User: The target is an excisionase family DNA binding protein from Propionibacteriaceae.

Target sequence: MAAWAGMEHPRREIEVETVQSAARRLGVCPKTVRRMISDGRLPAYRLGPRMLRLDPADVDRLLQRAS

Starting minibinder: PMSEEEYRRMVQEAYRQMAERYGEENARQIMDNIYREYRRYLELRAAGLRAAAAALLDEDDIDNEDAAMFERFIRRERRRQ

Structure prediction before any mutation:
Amino acid sequence: MAAWAGMEHPRREIEVETVQSAARRLGVCPKTVRRMISDGRLPAYRLGPRMLRLDPADVDRLLQRAS
Amino acid sequence: PMSEEEYRRMVQEAYRQMAERYGEENARQIMDNIYREYRRYLELRAAGLRAAAAALLDEDDIDNEDAAMFERFIRRERRRQ
């Protein structure tokens, strides 16, 4: 039993973000986003040779650090 | 072109990473949502509605092969569980 209920979130609200959406939010082109992923600066889930999905919180972290 | 085996391994790793971070139920929900988006994308592309398909996913970085491989993988994983 999870005594720390705040640690587990079986919620439908967890969404992943596209490379194009991240590029718009970061103010860069999609190629730059893919470079960040390749360099390990931005975590991503690989779902195809060209298909990537990102956690918006990871993108938010980059946005907040850049400010 | 990527083999089905290579694709399966790639998607399974992505699923495993999500499950580690969000828990199994949430990871499955995320994958189901992506599958539904791809299914609709493929339907629109098959109907010749390319602009609508592109707007649905807002994706420049996928192609028909990626979407088709993903669909086959998801169907197989559901039957093999």

Reply: All structures and outcomes here are computed predictions, plausible but not verified by measurement.

User: What does p.Tyr35Phe do to the binder?

Reply: Predicted affinity rises, and this candidate becomes the reference. Neither ring, in helix 2, holds a lasting target contact, so removing the hydroxyl presumably acts indirectly. The salt bridge to target Arg34 passes from binder Asp61 to Asp60, and binder Met10 gains contact with target Leu47.

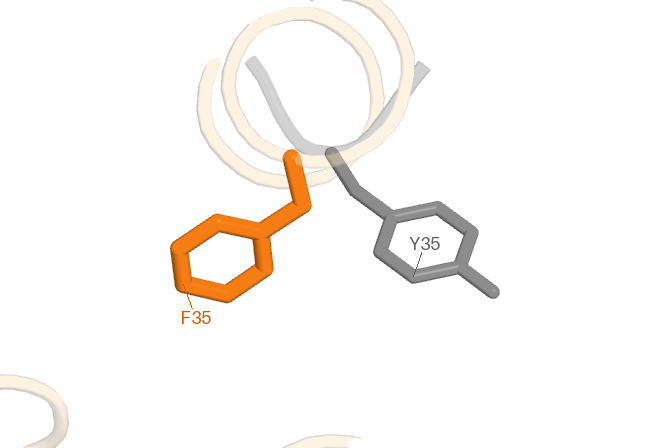
The p.Tyr35Phe site, old side chain gray and new orange; target residues, blue in close-ups, are too distant to appear here. In every panel, a dashed line is a polar contact in that particular model; a bond that most other predictions lack is treated as absent in the text.

User: And p.Met18Leu?

Reply: It is predicted to be deleterious, so Met18 stays. Both helix 1 side chains lie against target Tyr45, but binder Tyr22 loses its packing and hydrogen bond with that ring. Branched leucine may fit this cluster less well than flexible methionine.

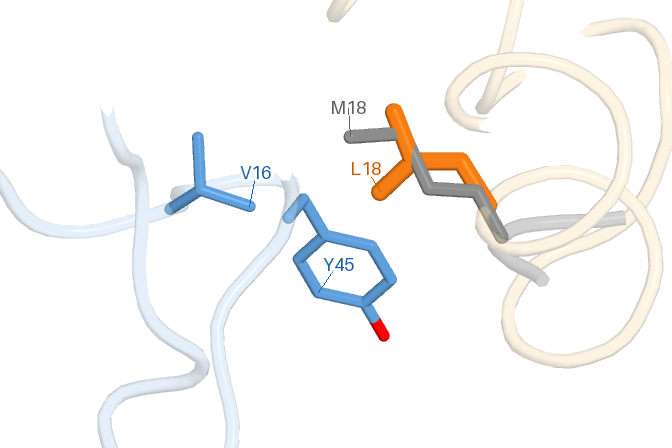
Substitution p.Met18Leu with target Val16 and Tyr45.

User: What about p.Arg8Glu?

Reply: This is predicted to be beneficial and is carried forward. Neither residue engages the target from this helix 1 site, so direct contacts don't explain the gain. Elsewhere, binder Glu37 replaces Glu59 as the salt-bridge partner of target Arg53, and binder Asp61 settles against target Thr18.

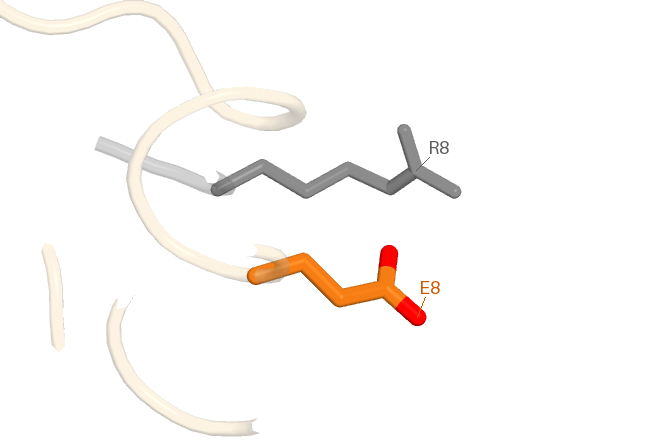
Substitution p.Arg8Glu, with no target residue nearby.

User: How does p.Asp61Tyr fare?

Reply: Predicted affinity falls, and the reference stands. In a binder loop, Asp61 hydrogen-bonds to the backbone of target Val19 and Gln20. Tyrosine instead leans on target Arg50, and the binder shifts. A small carboxylate probably suits the exposed backbone at the start of that target helix better.

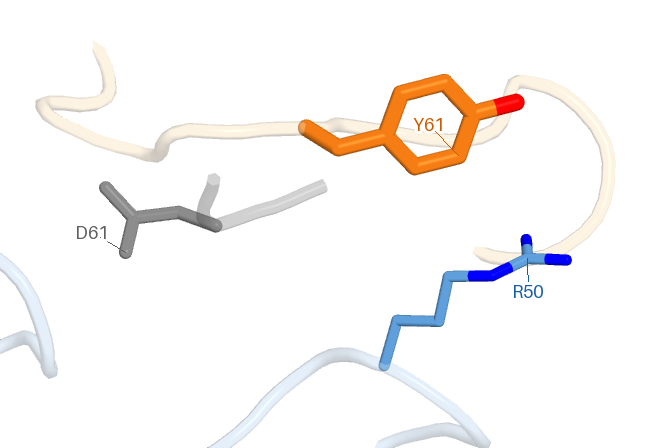
Substitution p.Asp61Tyr with target Arg50, the old binder overlaid on the new pose.

User: What happens with p.Glu59Gln?

Reply: The substitution is predicted to be deleterious and is dropped. The helix 3 glutamate only grazes target Arg50, and glutamine finds no stable partner. Binder Asp60 also lets go of target Pro30 and Arg34. Negative charge may help near this arginine-rich surface.

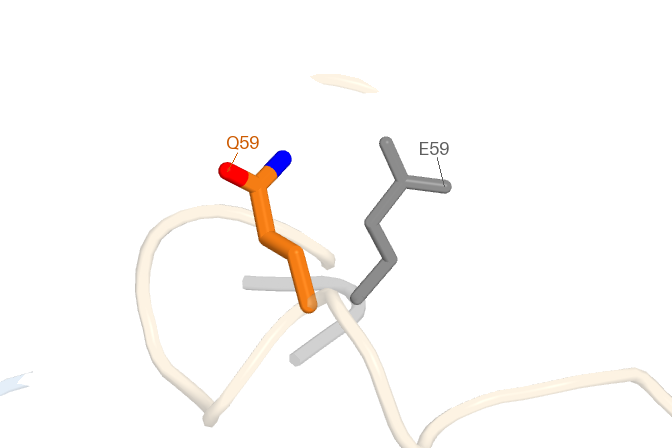
Substitution p.Glu59Gln, with no target residue in range.

User: And p.Tyr38Met/p.Asp60Leu together?

Reply: Predicted affinity rises, making this candidate the reference. In helix 2, methionine keeps tyrosine's contact with target Met51. In helix 3, aspartate touches target Pro30 and makes a backbone hydrogen bond with Arg34, whereas leucine makes one with target Arg53. Binder Ile62 also joins target Met51, though the binder's Glu37 salt bridge disappears. Better nonpolar packing may contribute, but neither substitution can be credited alone.

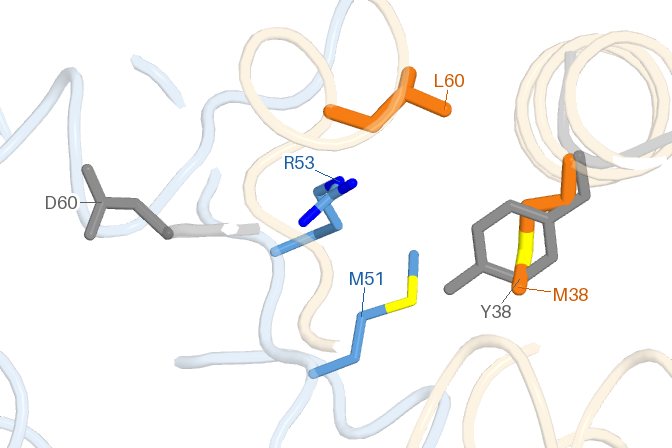
Substitutions p.Tyr38Met/p.Asp60Leu with target Met51 and Arg53, the old binder overlaid on the new pose.

User: What does p.Met69Leu do?

Reply: It is predicted to be neutral, leaving the reference unchanged. From helix 4, either hydrophobic side chain rests on the ring of target Pro49.

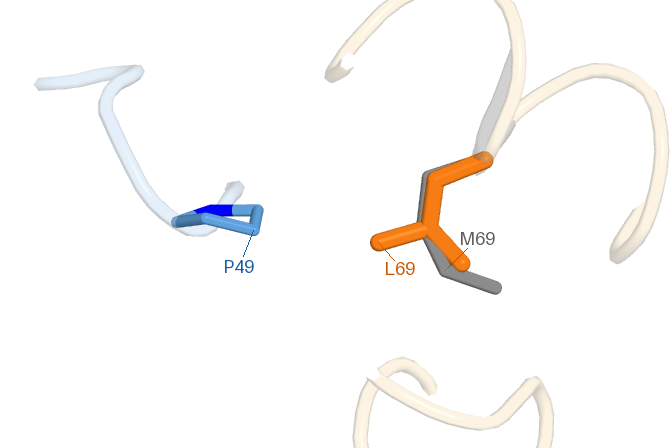
Substitution p.Met69Leu with target Pro49, the old binder overlaid on the new pose.

User: And p.Glu37Arg?

Reply: Predicted affinity holds level, so Glu37 stays. This helix 2 residue has no persistent target partner in the current reference, and arginine finds none, which may be why reversing the charge matters little.

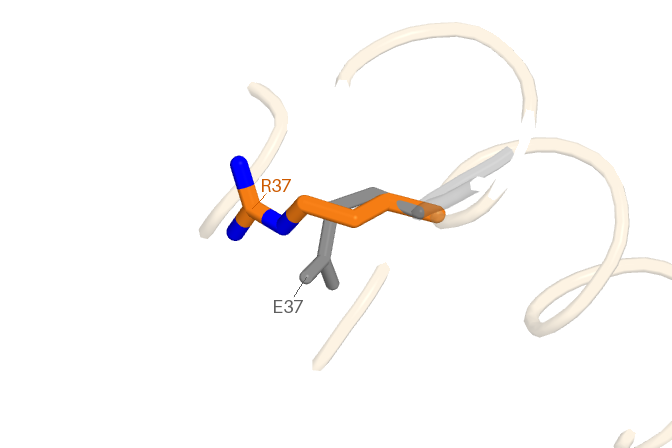
Substitution p.Glu37Arg, with no target residue close enough to show.

User: What about p.Ile30Leu?

Reply: The prediction is neutral, and isoleucine is retained. Both isomers cover target Ile14 and Val16 from helix 2, matching that hydrophobic patch. Leucine also reaches target Glu15, without evident benefit.

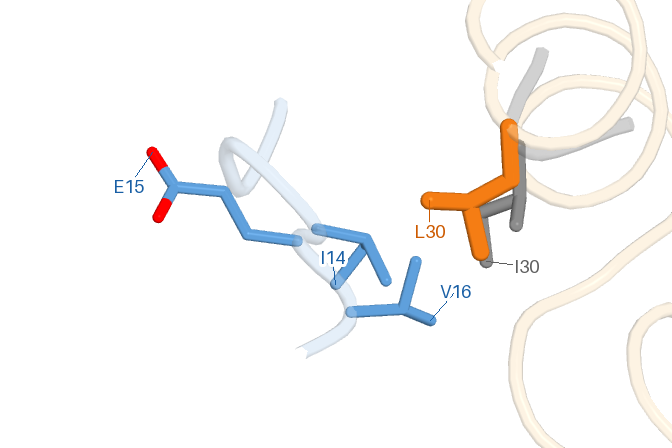
Substitution p.Ile30Leu with target Ile14, Glu15 and Val16.

User: How about p.Glu65Pro?

Reply: Predicted affinity is about the same, and the reference remains. The helix 4 glutamate merely brushes target Pro49 and Arg50, so little seems lost when proline makes no regular contact.

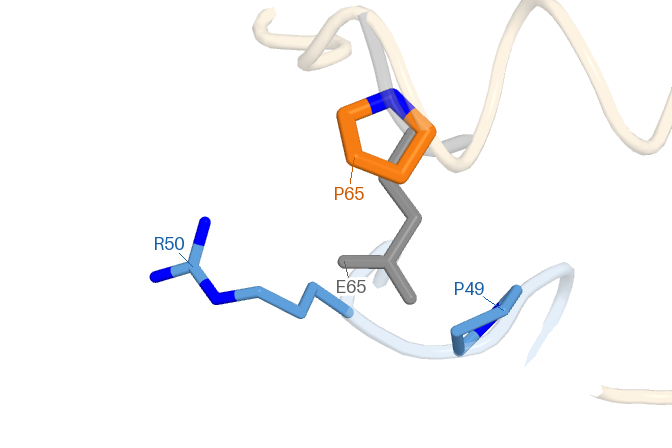
Substitution p.Glu65Pro with target Pro49 and Arg50.

User: And p.Met69Ile?

Reply: It is predicted to be neutral and is not adopted. Isoleucine meets target Pro49 as methionine and leucine do, suggesting that this contact tolerates different nonpolar shapes.

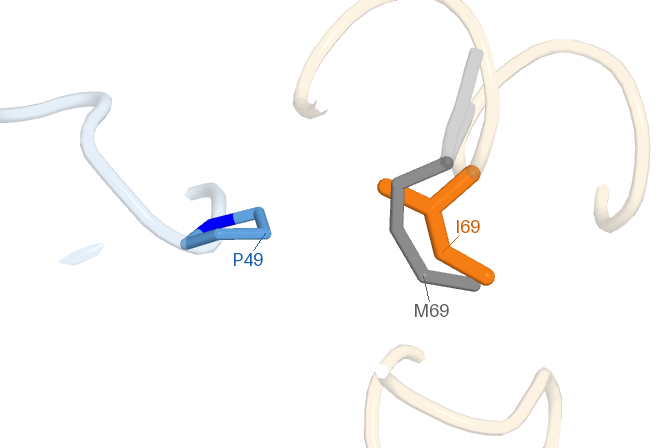
Substitution p.Met69Ile with target Pro49.

User: What comes of p.Gln29Tyr?

Reply: Predicted affinity hardly moves, so Gln29 stays. Glutamine skims target Glu13 and tyrosine skims target Ile14. This helix 2 site seems too peripheral for a ring to add useful packing.

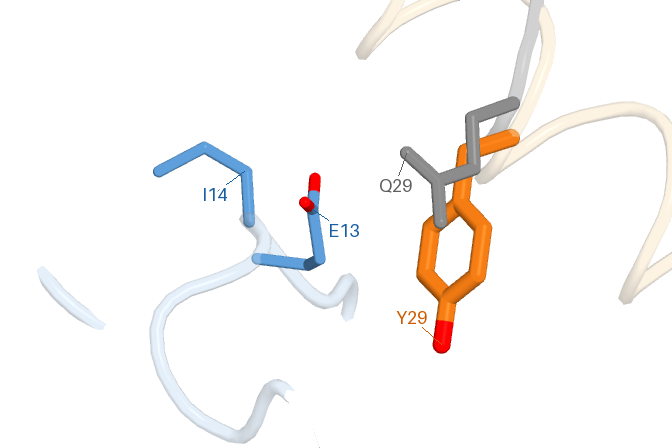
Substitution p.Gln29Tyr with target Glu13 and Ile14.

User: What about p.Arg21Met/p.Tyr22Phe?

Reply: Predicted affinity falls sharply, and the pair is discarded. In helix 1, Arg21 forms salt bridges with target Asp55 and Asp58, while binder Tyr22 hydrogen-bonds to target Tyr45 and Asp55. Methionine only grazes Tyr45, and phenylalanine keeps the ring packing but lacks the hydroxyl. Losing this polar network probably explains the drop, though the individual effects cannot be separated.

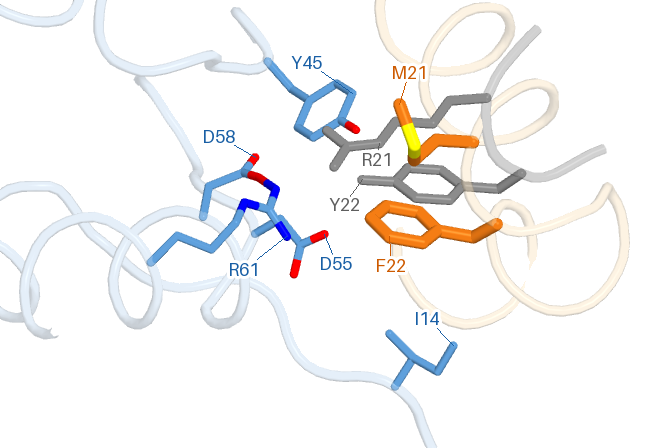
Substitutions p.Arg21Met/p.Tyr22Phe with target Ile14, Tyr45, Asp55, Asp58 and Arg61.

User: And p.Glu65Phe?

Reply: It is predicted to be strongly deleterious, so Glu65 remains. Phenylalanine gains no foothold on the target, and neighbouring binder Asp66 loses its hydrogen bonds to the backbone of target Arg50 and Met51. Since proline is tolerated here, the bulky ring is a likelier cause than the loss of glutamate's charge or faint contacts.

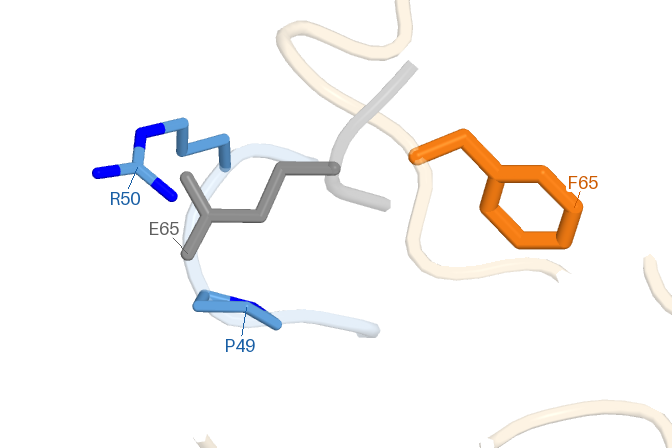
Substitution p.Glu65Phe with target Pro49 and Arg50.

User: How does p.Asp63Leu/p.Met69Glu fare?

Reply: Predicted affinity falls steeply, and neither is kept. The binder loop loses Asp63's salt bridge to target Arg50, and helix 4 loses Met69's packing against target Pro49; neither replacement engages the target. Binder Asp61 also loses its hydrogen bond to target Val19. Either substitution, or both, could be responsible.

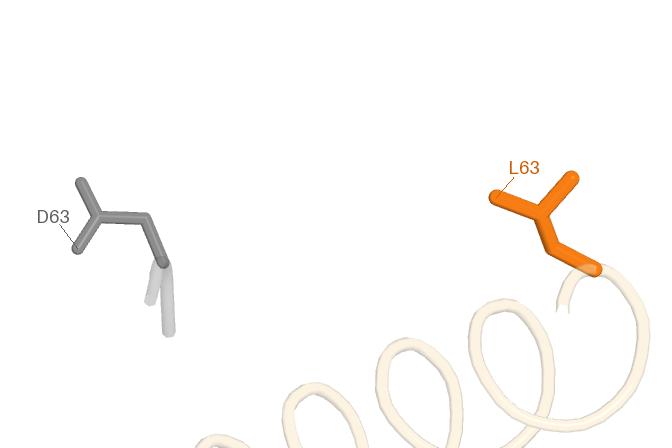
Substitution p.Asp63Leu, the old binder overlaid on the new pose, with no target residue nearby.

User: What does p.Tyr7Arg/p.Arg21Lys do?

Reply: This candidate is predicted to be highly deleterious, and the reference holds. In helix 1, Tyr7 lies against target Gly48, whereas arginine only brushes target Pro49. Lys21 keeps the salt bridge to target Asp55 but not Asp58. A ring may suit the exposed glycine backbone, and arginine's broad tip may span the aspartates better, but neither effect is isolated.

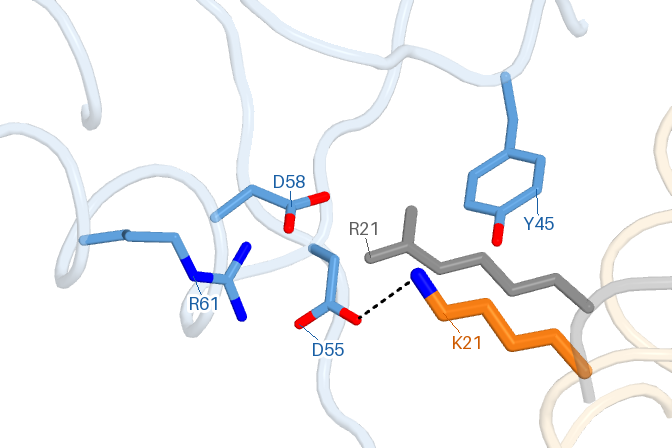
Substitution p.Arg21Lys with target Tyr45, Asp55, Asp58 and Arg61.

User: Which design is best overall?

Reply: The one carrying p.Arg8Glu/p.Tyr35Phe/p.Tyr38Met/p.Asp60Leu, with a confidently modelled interface and predicted affinity far above the start.

Its sequence: PMSEEEYERMVQEAYRQMAERYGEENARQIMDNIFREMRRYLELRAAGLRAAAAALLDELDIDNEDAAMFERFIRRERRRQ

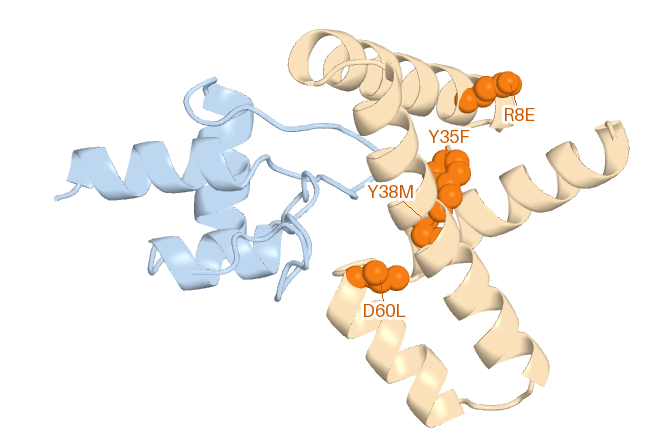
The final complex, target pale blue and binder pale orange, with side chains that differ from the start as orange spheres.

User: What does this target want from a binder?

Reply: The predictions favor nonpolar packing flanked by precise polar contacts. For packing, that means binder Met18 on target Tyr45, isoleucine or leucine at binder position 30 on target Ile14 and Val16, and binder Tyr7, Met10, Met38 and Ile62 along the target loop from Arg46 to Met51. Binder position 69 accepts methionine, leucine or isoleucine against target Pro49.

For polar contacts, they favor binder Arg21 and Tyr22 around target Asp55, binder Asp63 facing target Arg50, and binder Asp61 and Asp66 bonding to target backbone. Away from direct contact, binder Glu8 and Phe35 are preferred.

They disfavor aromatic bulk at binder positions 61 and 65, leucine at 18, glutamine at 59, and paired substitutions that strip salt bridges from positions 21 or 63.